# A nanobody against a phage helix-turn-helix protein

The target is a helix-turn-helix domain containing protein from an uncultured Caudovirales phage.

Target sequence: MLIKVRGVTYPSVKAAAEALEVKTDAIYSALNRGNMDTVGMGKSQPRPVDLDGVVFPSIRSASLALGFGRTYLSKVLSRESAHGLKKVREAVEVYKEKNKCTT

Starting nanobody, numbered sequentially along the chain: QVQLVESGGGLVQAGDSLRLACAASGITFEFYDVGWFRQAPGKEREYIARIYSSGEPDYYADSVKGRYTISRDNAKNTAYLQMNSLKPEDTANYYCAAWRLGIRPPTENSNAYWGQGTQVTVSS

Structure prediction before any mutation:
């Protein structure tokens, strides 16, 4: 189930909850209320991440929104993994395609 | 030790073309986005172009759009700025900058590596 919070689309409730540092209960409660805008707003805001024109609020949220584990993107960048970078770029293209069809 | 070295500047006439190069060392270049900036005397530094580490151009300032083309060759650790139809108002020091992919372009911050600049002078 895709979860959209403040312009970011996550592939699952679990991914959204991990990225926003809330329990899945908070995601389900927000869905029931019909308002996702305030989920996770009590957290300090890390620097935004721009991957080939797609902007995420943090490196963790980018990793999870792209369908990886919460630390995968950070590890790819710190390790300078060429294989990992290829996987990340492929995932960004999939993310772009899934997010074009919002009309 | 990280180093960015710009080259290709010089004195040209209006309507001429120049190609600037930014050679990088001491980094894994494919993990860095690259941008070009310029600063005319008495003016603030202007952000003029960006290329993602993937090789996709992203941004051109309105003042240069259609005349400048950014590119890169990751095998040579080099980025380029092709400048066509040059005008006297393009006269400036041109700087390249490199920052880790995913970070927003720097305006004045220390999260980027900067070259020393190359002078471009366009006479009428």
């Amino acid at each position: 189930m895709l979860i959209k919070v403040r312009g970011v689309t996550y592939p699952s409730v679990k991914a959204a909850a991990e990225a926003l540092e809330v329990k899945t209960d908070a995601i389900y409660s927000a869905l029931n209320r019909g308002n996702m805008d305030t989920v996770g707003m009590g957290k300090s805001q890390p620097r935004p991440v721009d991957l080939d024109g797609v902007v995420f609020p943090s490196i963790r949220s980018a990793s999870l929104a792209l369908g990886f584990g919460r630390t995968y993107l950070s590890k790819v960048l710190s390790r300078e993994s060429a294989h990992g970078l290829k996987k990340v770029r492929e995932a960004v293209e999939v993310y772009k395609e899934k997010n074009k069809c919002t009309t | 030790q990280v180093q960015l070295v710009e080259s290709g500047g010089g004195l040209v006439q209006a309507g001429d073309s120049l190609r600037l190069a930014c050679a990088a060392s001491g980094i894994t270049f494919e993990f860095y986005d690259v941008g070009w900036f310029r600063q005319a005397p008495g003016k603030e530094r202007e952000y003029i172009a960006r290329i993602y580490s993937s090789g996709e151009p992203d941004y051109y300032a309105d003042s240069v759009k259609g005349r400048y083309t950014i590119s890169r060759d990751n095998a040579k650790n080099t980025a380029y700025l092709q400048m066509n139809s040059l005008k006297p108002e393009d006269t400036a020091n041109y700087y390249c900058a490199a920052w880790r992919l995913g970070i927003r372009p720097p305006t004045e911050n220390s999260n980027a590596y900067w070259g020393q600049g190359t002078q471009v002078t366009v006479s009428s």

All structures and effects on binding described here are computed, not measured.

## The helical face around Leu77, Leu85 and Arg89

The first mutant, R100T/L101F, changes the nanobody's CDR3, where Arg100 hydrogen-bonds to the backbone of target Leu77 and Leu101 rests against target Leu77 and Leu85. It is a poorer predicted binder than the starting design, which remains the current lead. No reliable pose emerges, so either the lost hydrogen-bond donor or the bulkier ring could be responsible.

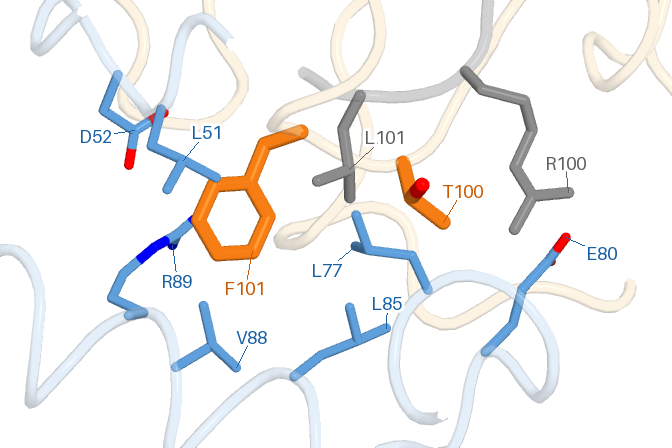
R100T/L101F near target Leu77, Glu80 and Leu85, with old side chains gray, new ones orange and target residues blue. Here and below, any dashes link polar atoms that lie close in one sampled model; the text counts only contacts that most of the models share.

S53K replaces a CDR2 serine that hydrogen-bonds to target Arg89 through both backbone and side chain. Predicted affinity decreases sharply. The lysine cannot be placed with confidence, but it probably fails to reproduce the short hydroxyl's bond, and it adds positive charge near an arginine.

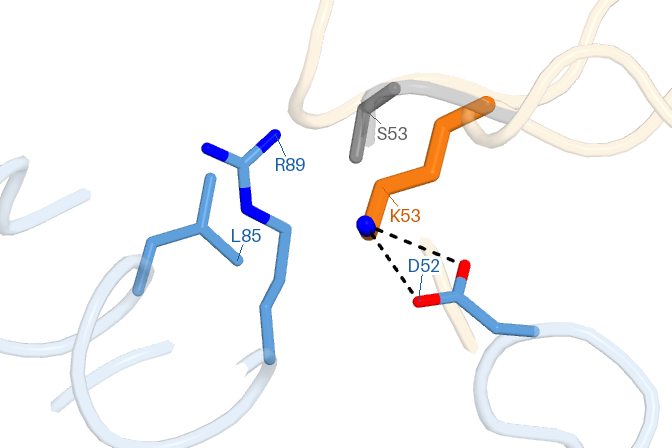
S53K beside target Asp52, Leu85 and Arg89.

In CDR1, F31G removes a ring that lies against target Val76, Leu77, Glu80, Ser81 and Leu85. The mutant scores far below the current lead and has no dependable pose. Glycine presumably leaves this largely nonpolar patch uncovered and loosens the loop.

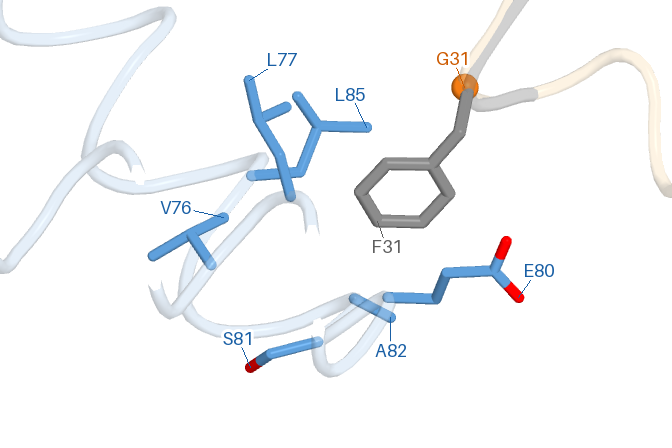
F31G laid onto the earlier pose, with target Val76, Leu77, Glu80 and Leu85.

## The Asp50–Gly53 segment and the Glu80 loop

Nanobody Ser54 hydrogen-bonds to target Asp52, and S54D exchanges its hydroxyl for a carboxylate. This is predicted to impair binding severely. The new geometry is uncertain, though repulsion between the aspartates, on top of losing a donor, is a plausible cause.

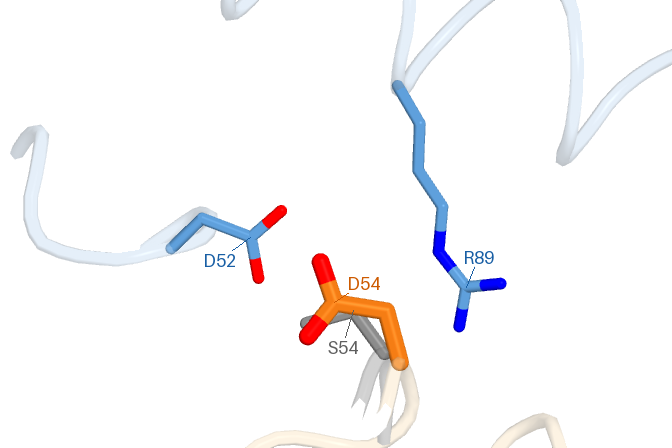
S54D overlaid on the earlier pose, near target Asp52 and Arg89.

S54M/G102A alters the same serine along with CDR3 Gly102, whose backbone hydrogen-bonds to that of target Asp50. The pair underperforms the current lead in silico, without a well-defined complex. Methionine lacks the hydroxyl, and alanine may disturb the backbone pairing, but their effects cannot be separated.

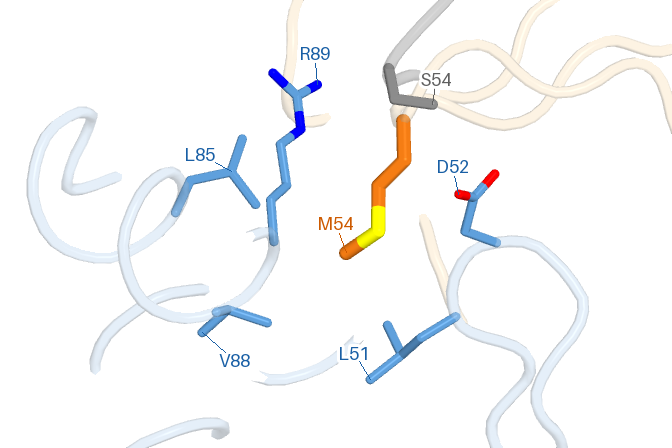
The S54M replacement, with target Leu51, Asp52 and Arg89.

Y52H changes a CDR2 tyrosine that lies along target Asp50, Asp52 and Gly53, hydrogen-bonding to Asp50 and the Gly53 backbone. Predicted affinity decreases. Histidine's contacts are unresolved; its shorter ring may not reach the same partners.

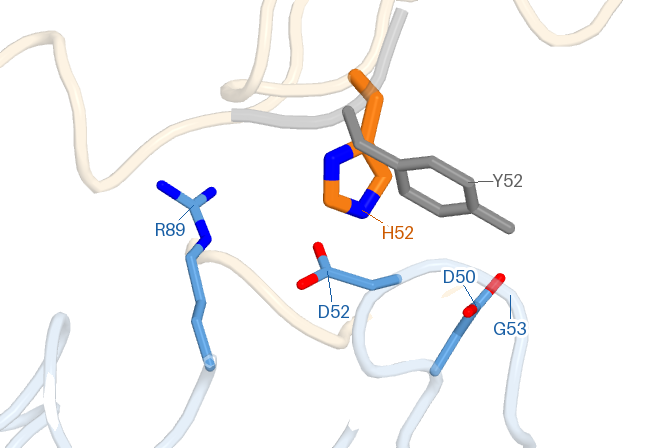
Y52H beside target Asp50, Asp52 and Gly53.

F31Y adds a hydroxyl to the nanobody ring that covers target Val76, Leu77 and Leu85. The result is a poorer predicted binder, with no trustworthy pose. Burying a polar group among these nonpolar side chains may be costly.

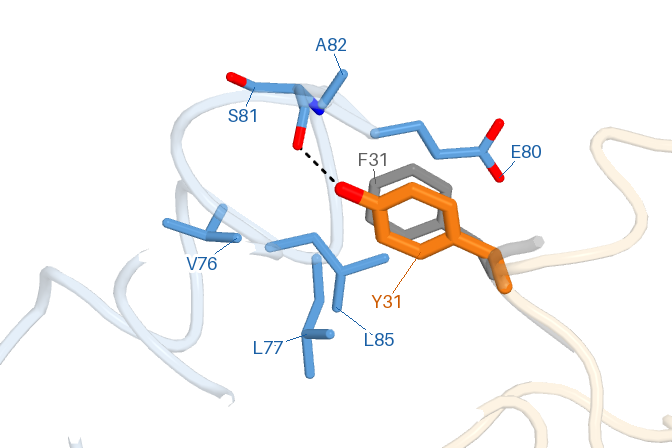
F31Y among target Val76, Leu77, Ser81 and Leu85.

T28Y/S53D replaces CDR1 Thr28, which touches and hydrogen-bonds to target Glu80, and Ser53, the partner of target Arg89. It scores far below the current lead, and its placement is unclear. Aspartate might seem a natural match for arginine, but here any attraction appears outweighed by a poor fit at one or both sites.

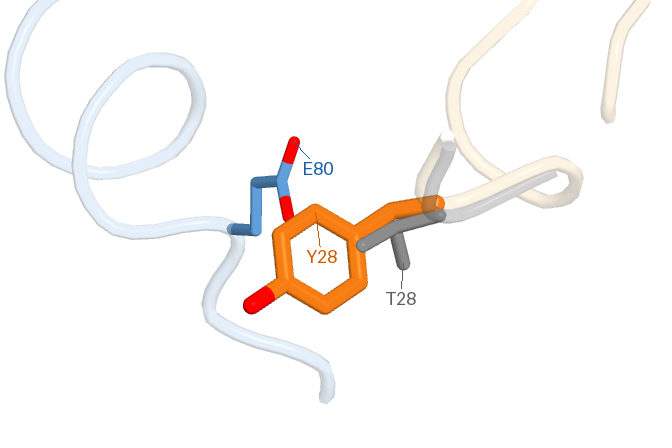
The T28Y replacement superimposed on the earlier pose, next to target Glu80.

In S54W/N111D, the nanobody gives up the serine bonded to target Asp52 and a CDR3 asparagine that only grazes target Arg47. Predicted affinity decreases steeply, and no convincing complex forms. A bulky indole at a small polar site is the likelier culprit, although the added charge could contribute.

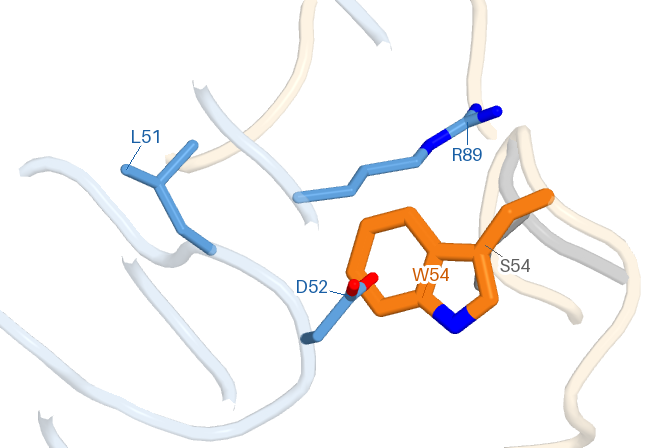
The S54W replacement on the earlier pose, with target Leu51, Asp52 and Arg89.

S54A/G102R again changes the nanobody residues that hydrogen-bond to target Asp52 and the Asp50 backbone. It underperforms in silico by a wide margin. With no firm pose to inspect, both the missing hydroxyl and crowding by arginine at the backbone pairing remain possible causes.

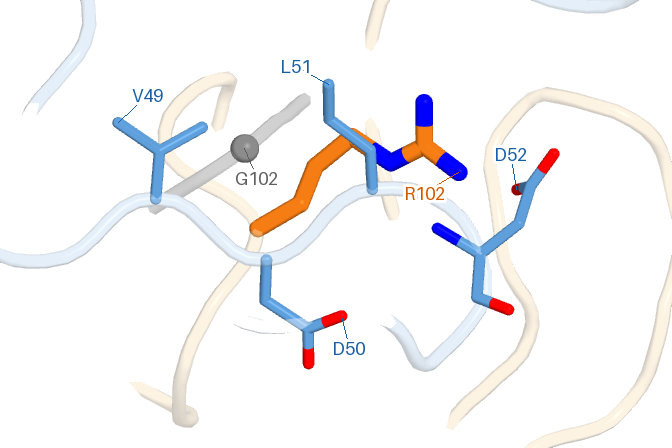
The G102R replacement laid onto the earlier pose, along target Val49, Asp50, Leu51 and Asp52.

## CDR2 and its neighbouring loops

S53R puts arginine in place of the nanobody serine that holds target Arg89. The mutant is a much poorer predicted binder, and its contacts cannot be assigned. Since mutants carrying either charge here fare badly, serine's small size and bonding geometry probably matter beyond electrostatics.

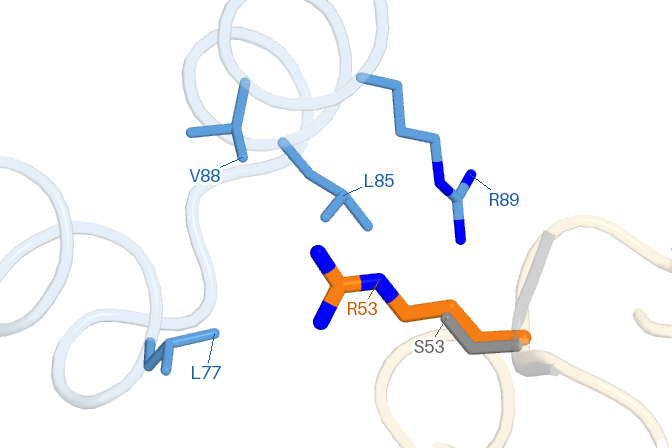
S53R overlaid on the earlier pose, near target Leu85, Val88 and Arg89.

R50Y/R100P removes two nanobody arginines: Arg50, in a salt bridge with target Asp50, and Arg100, bonded to the target's Leu77 backbone. Together the replacements are predicted to impair binding greatly, leaving the pose undetermined. Lost polar contacts could explain this, as could proline distorting CDR3.

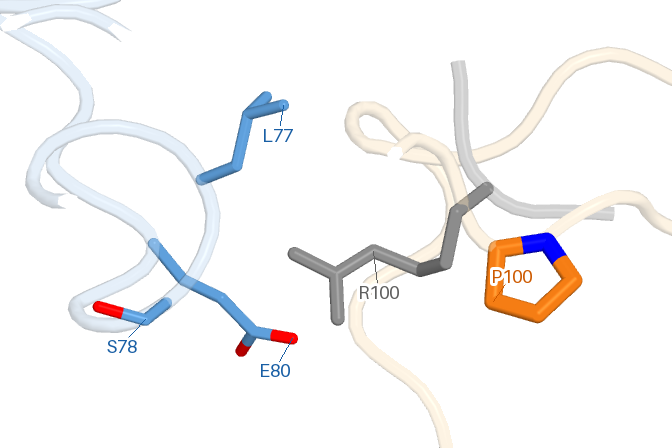
The R100P replacement on the earlier pose, beside target Leu77, Ser78 and Glu80.

Y52W enlarges the nanobody ring that lies over target Asp50, Asp52 and Gly53. It scores below the current lead and yields no reliable geometry. Taken with histidine, this suggests that the site needs tyrosine's shape and hydroxyl as well as an aromatic surface.

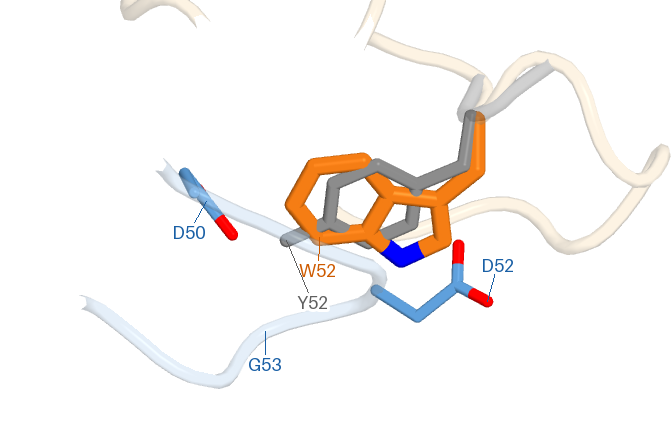
Y52W superimposed on the earlier pose, with target Asp50, Asp52 and Gly53.

F31W brings an indole to the CDR1 position that covers the target patch between Val76 and Leu85. Predicted affinity decreases greatly. Where the indole would sit is uncertain, but it is probably too large for the space phenylalanine fills.

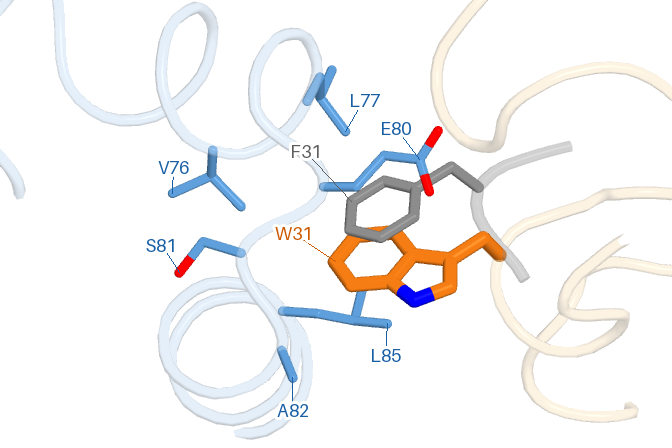
F31W among target Val76, Leu77, Glu80 and Leu85.

E56L replaces a CDR2 glutamate that has no consistent contact with the target. The mutant is a far better predicted binder and becomes the current lead. Leu56 now leans against target Asp52. The gain may come from this added packing, from removing a negative charge near an acidic stretch of the target, or from both.

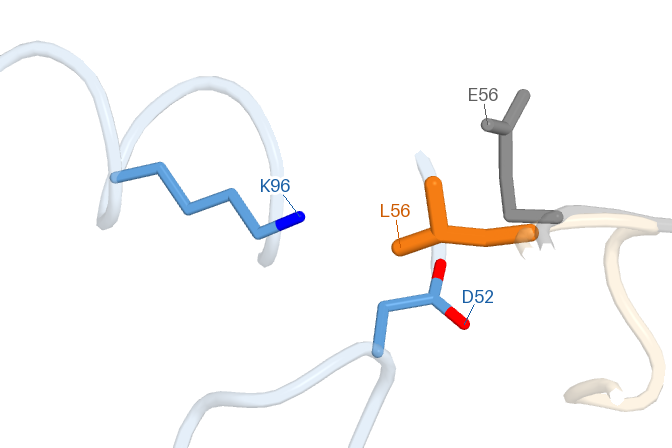
E56L with target Asp52 and Lys96.

With Leu56 carried forward, F31K substitutes lysine for the nanobody ring against target Val76, Leu77 and Leu85. It heavily underperforms the current lead in silico and finds no clear pose. Although target Glu80 is nearby, a flexible charged chain seems a poor substitute for a flat nonpolar face.

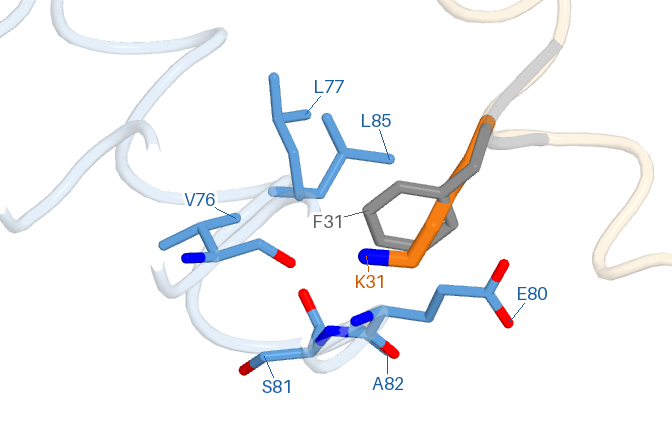
F31K laid onto the earlier pose, near target Leu77, Glu80 and Leu85.

## CDR3 and the Leu77–Leu85 patch

P105G/N109W changes two CDR3 residues, neither in lasting contact with the target. Predicted affinity increases, and both replacements join Leu56 in the current lead. Neither new residue engages the target steadily, so contacts do not explain the gain; a change in loop shape is one possibility.

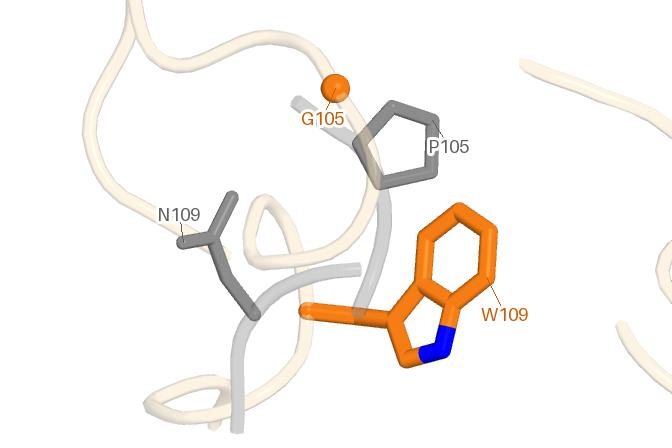
P105G/N109W, with the old binder laid onto the new pose and no target residue close enough to draw.

L101M swaps the CDR3 leucine resting on target Leu77 and Leu85 for methionine. This mutant outperforms the current lead in silico and takes its place. Met101 touches the same leucines, so the difference may lie in fit: an unbranched, flexible chain could settle between them more easily than leucine, or than the phenylalanine tried alongside R100T.

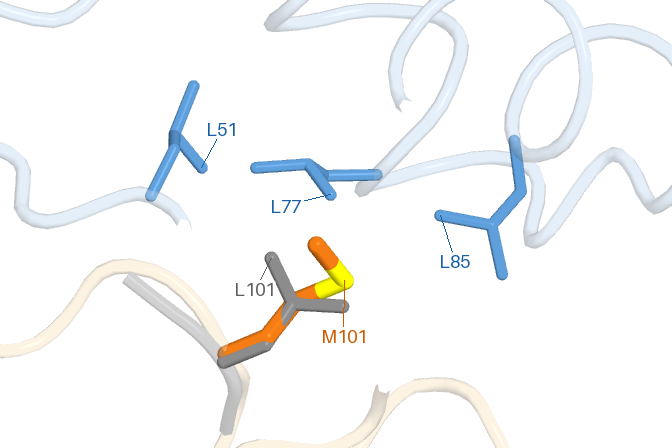
L101M beside target Leu51, Leu77 and Leu85.

F31L puts an aliphatic side chain where the nanobody's phenylalanine meets target Val76, Leu77, Glu80, Ser81 and Leu85. It scores far below the current lead and is not kept. Leu31 still reaches Glu80 and Leu85 but loses Val76, Leu77 and Ser81, suggesting that hydrophobicity without the ring's breadth is insufficient.

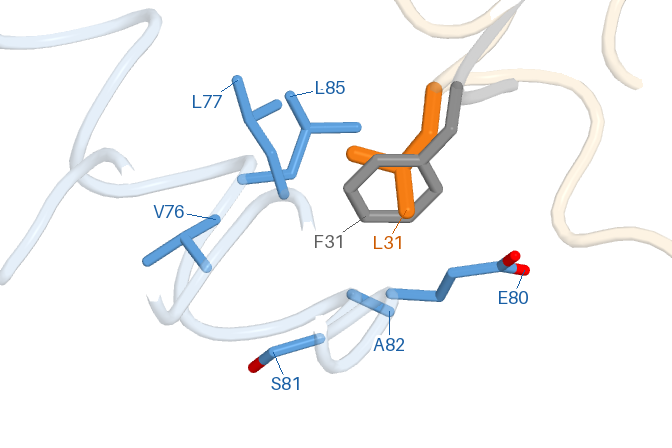
F31L with target Val76, Leu77, Glu80, Ser81 and Leu85.

## The interface as a whole

The best design overall carries E56L/L101M/P105G/N109W. It is a far better predicted binder than the starting nanobody, and its interface is modelled with confidence.

Final sequence: QVQLVESGGGLVQAGDSLRLACAASGITFEFYDVGWFRQAPGKEREYIARIYSSGLPDYYADSVKGRYTISRDNAKNTAYLQMNSLKPEDTANYYCAAWRMGIRGPTEWSNAYWGQGTQVTVSS

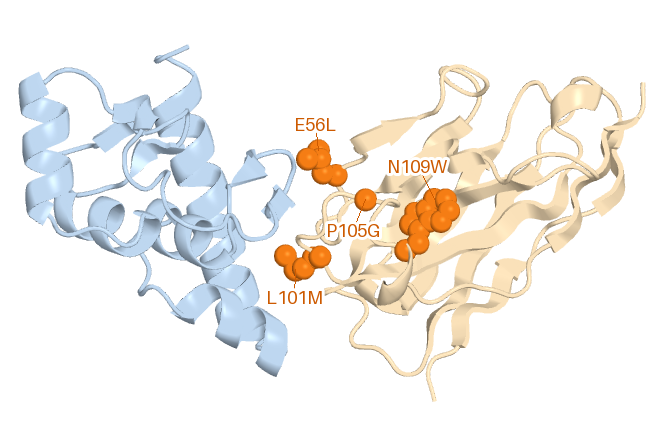
The final complex, with the target pale blue, the nanobody pale orange and side chains that differ from the start as orange spheres.

On the target's helical face, the predictions favor closely fitted nonpolar side chains over Leu77 and Leu85: phenylalanine at nanobody position 31 and methionine at 101. Every alternative tried at 31 lowers predicted affinity, tyrosine less than the rest. Nearby, nanobody Thr28 hydrogen-bonds to target Glu80, while Glu30 touches target Leu85 and bonds through its backbone to target Arg89.

Around target Asp50, Asp52 and Arg89, they favor uncharged hydrogen-bonding residues in the binder: Tyr52, the small Ser53 and Ser54, and Gly102 for backbone pairing, although Gly102, like Thr28, is only ever replaced in pairs. Leucine is preferred to glutamate at 56. Nanobody Arg104 lies against target Asp50 and Val55, whereas the initial contacts of Arg50 and Arg100 are absent from the final model, leaving their importance open. Gly105 and Trp109 are favored as a pair, without steady contact.

The predictions argue against resizing the rings at binder positions 31 and 52, putting charge at 31 or 53, placing acidic residues near target Asp52, and using combinations that add bulk at 54 or 102.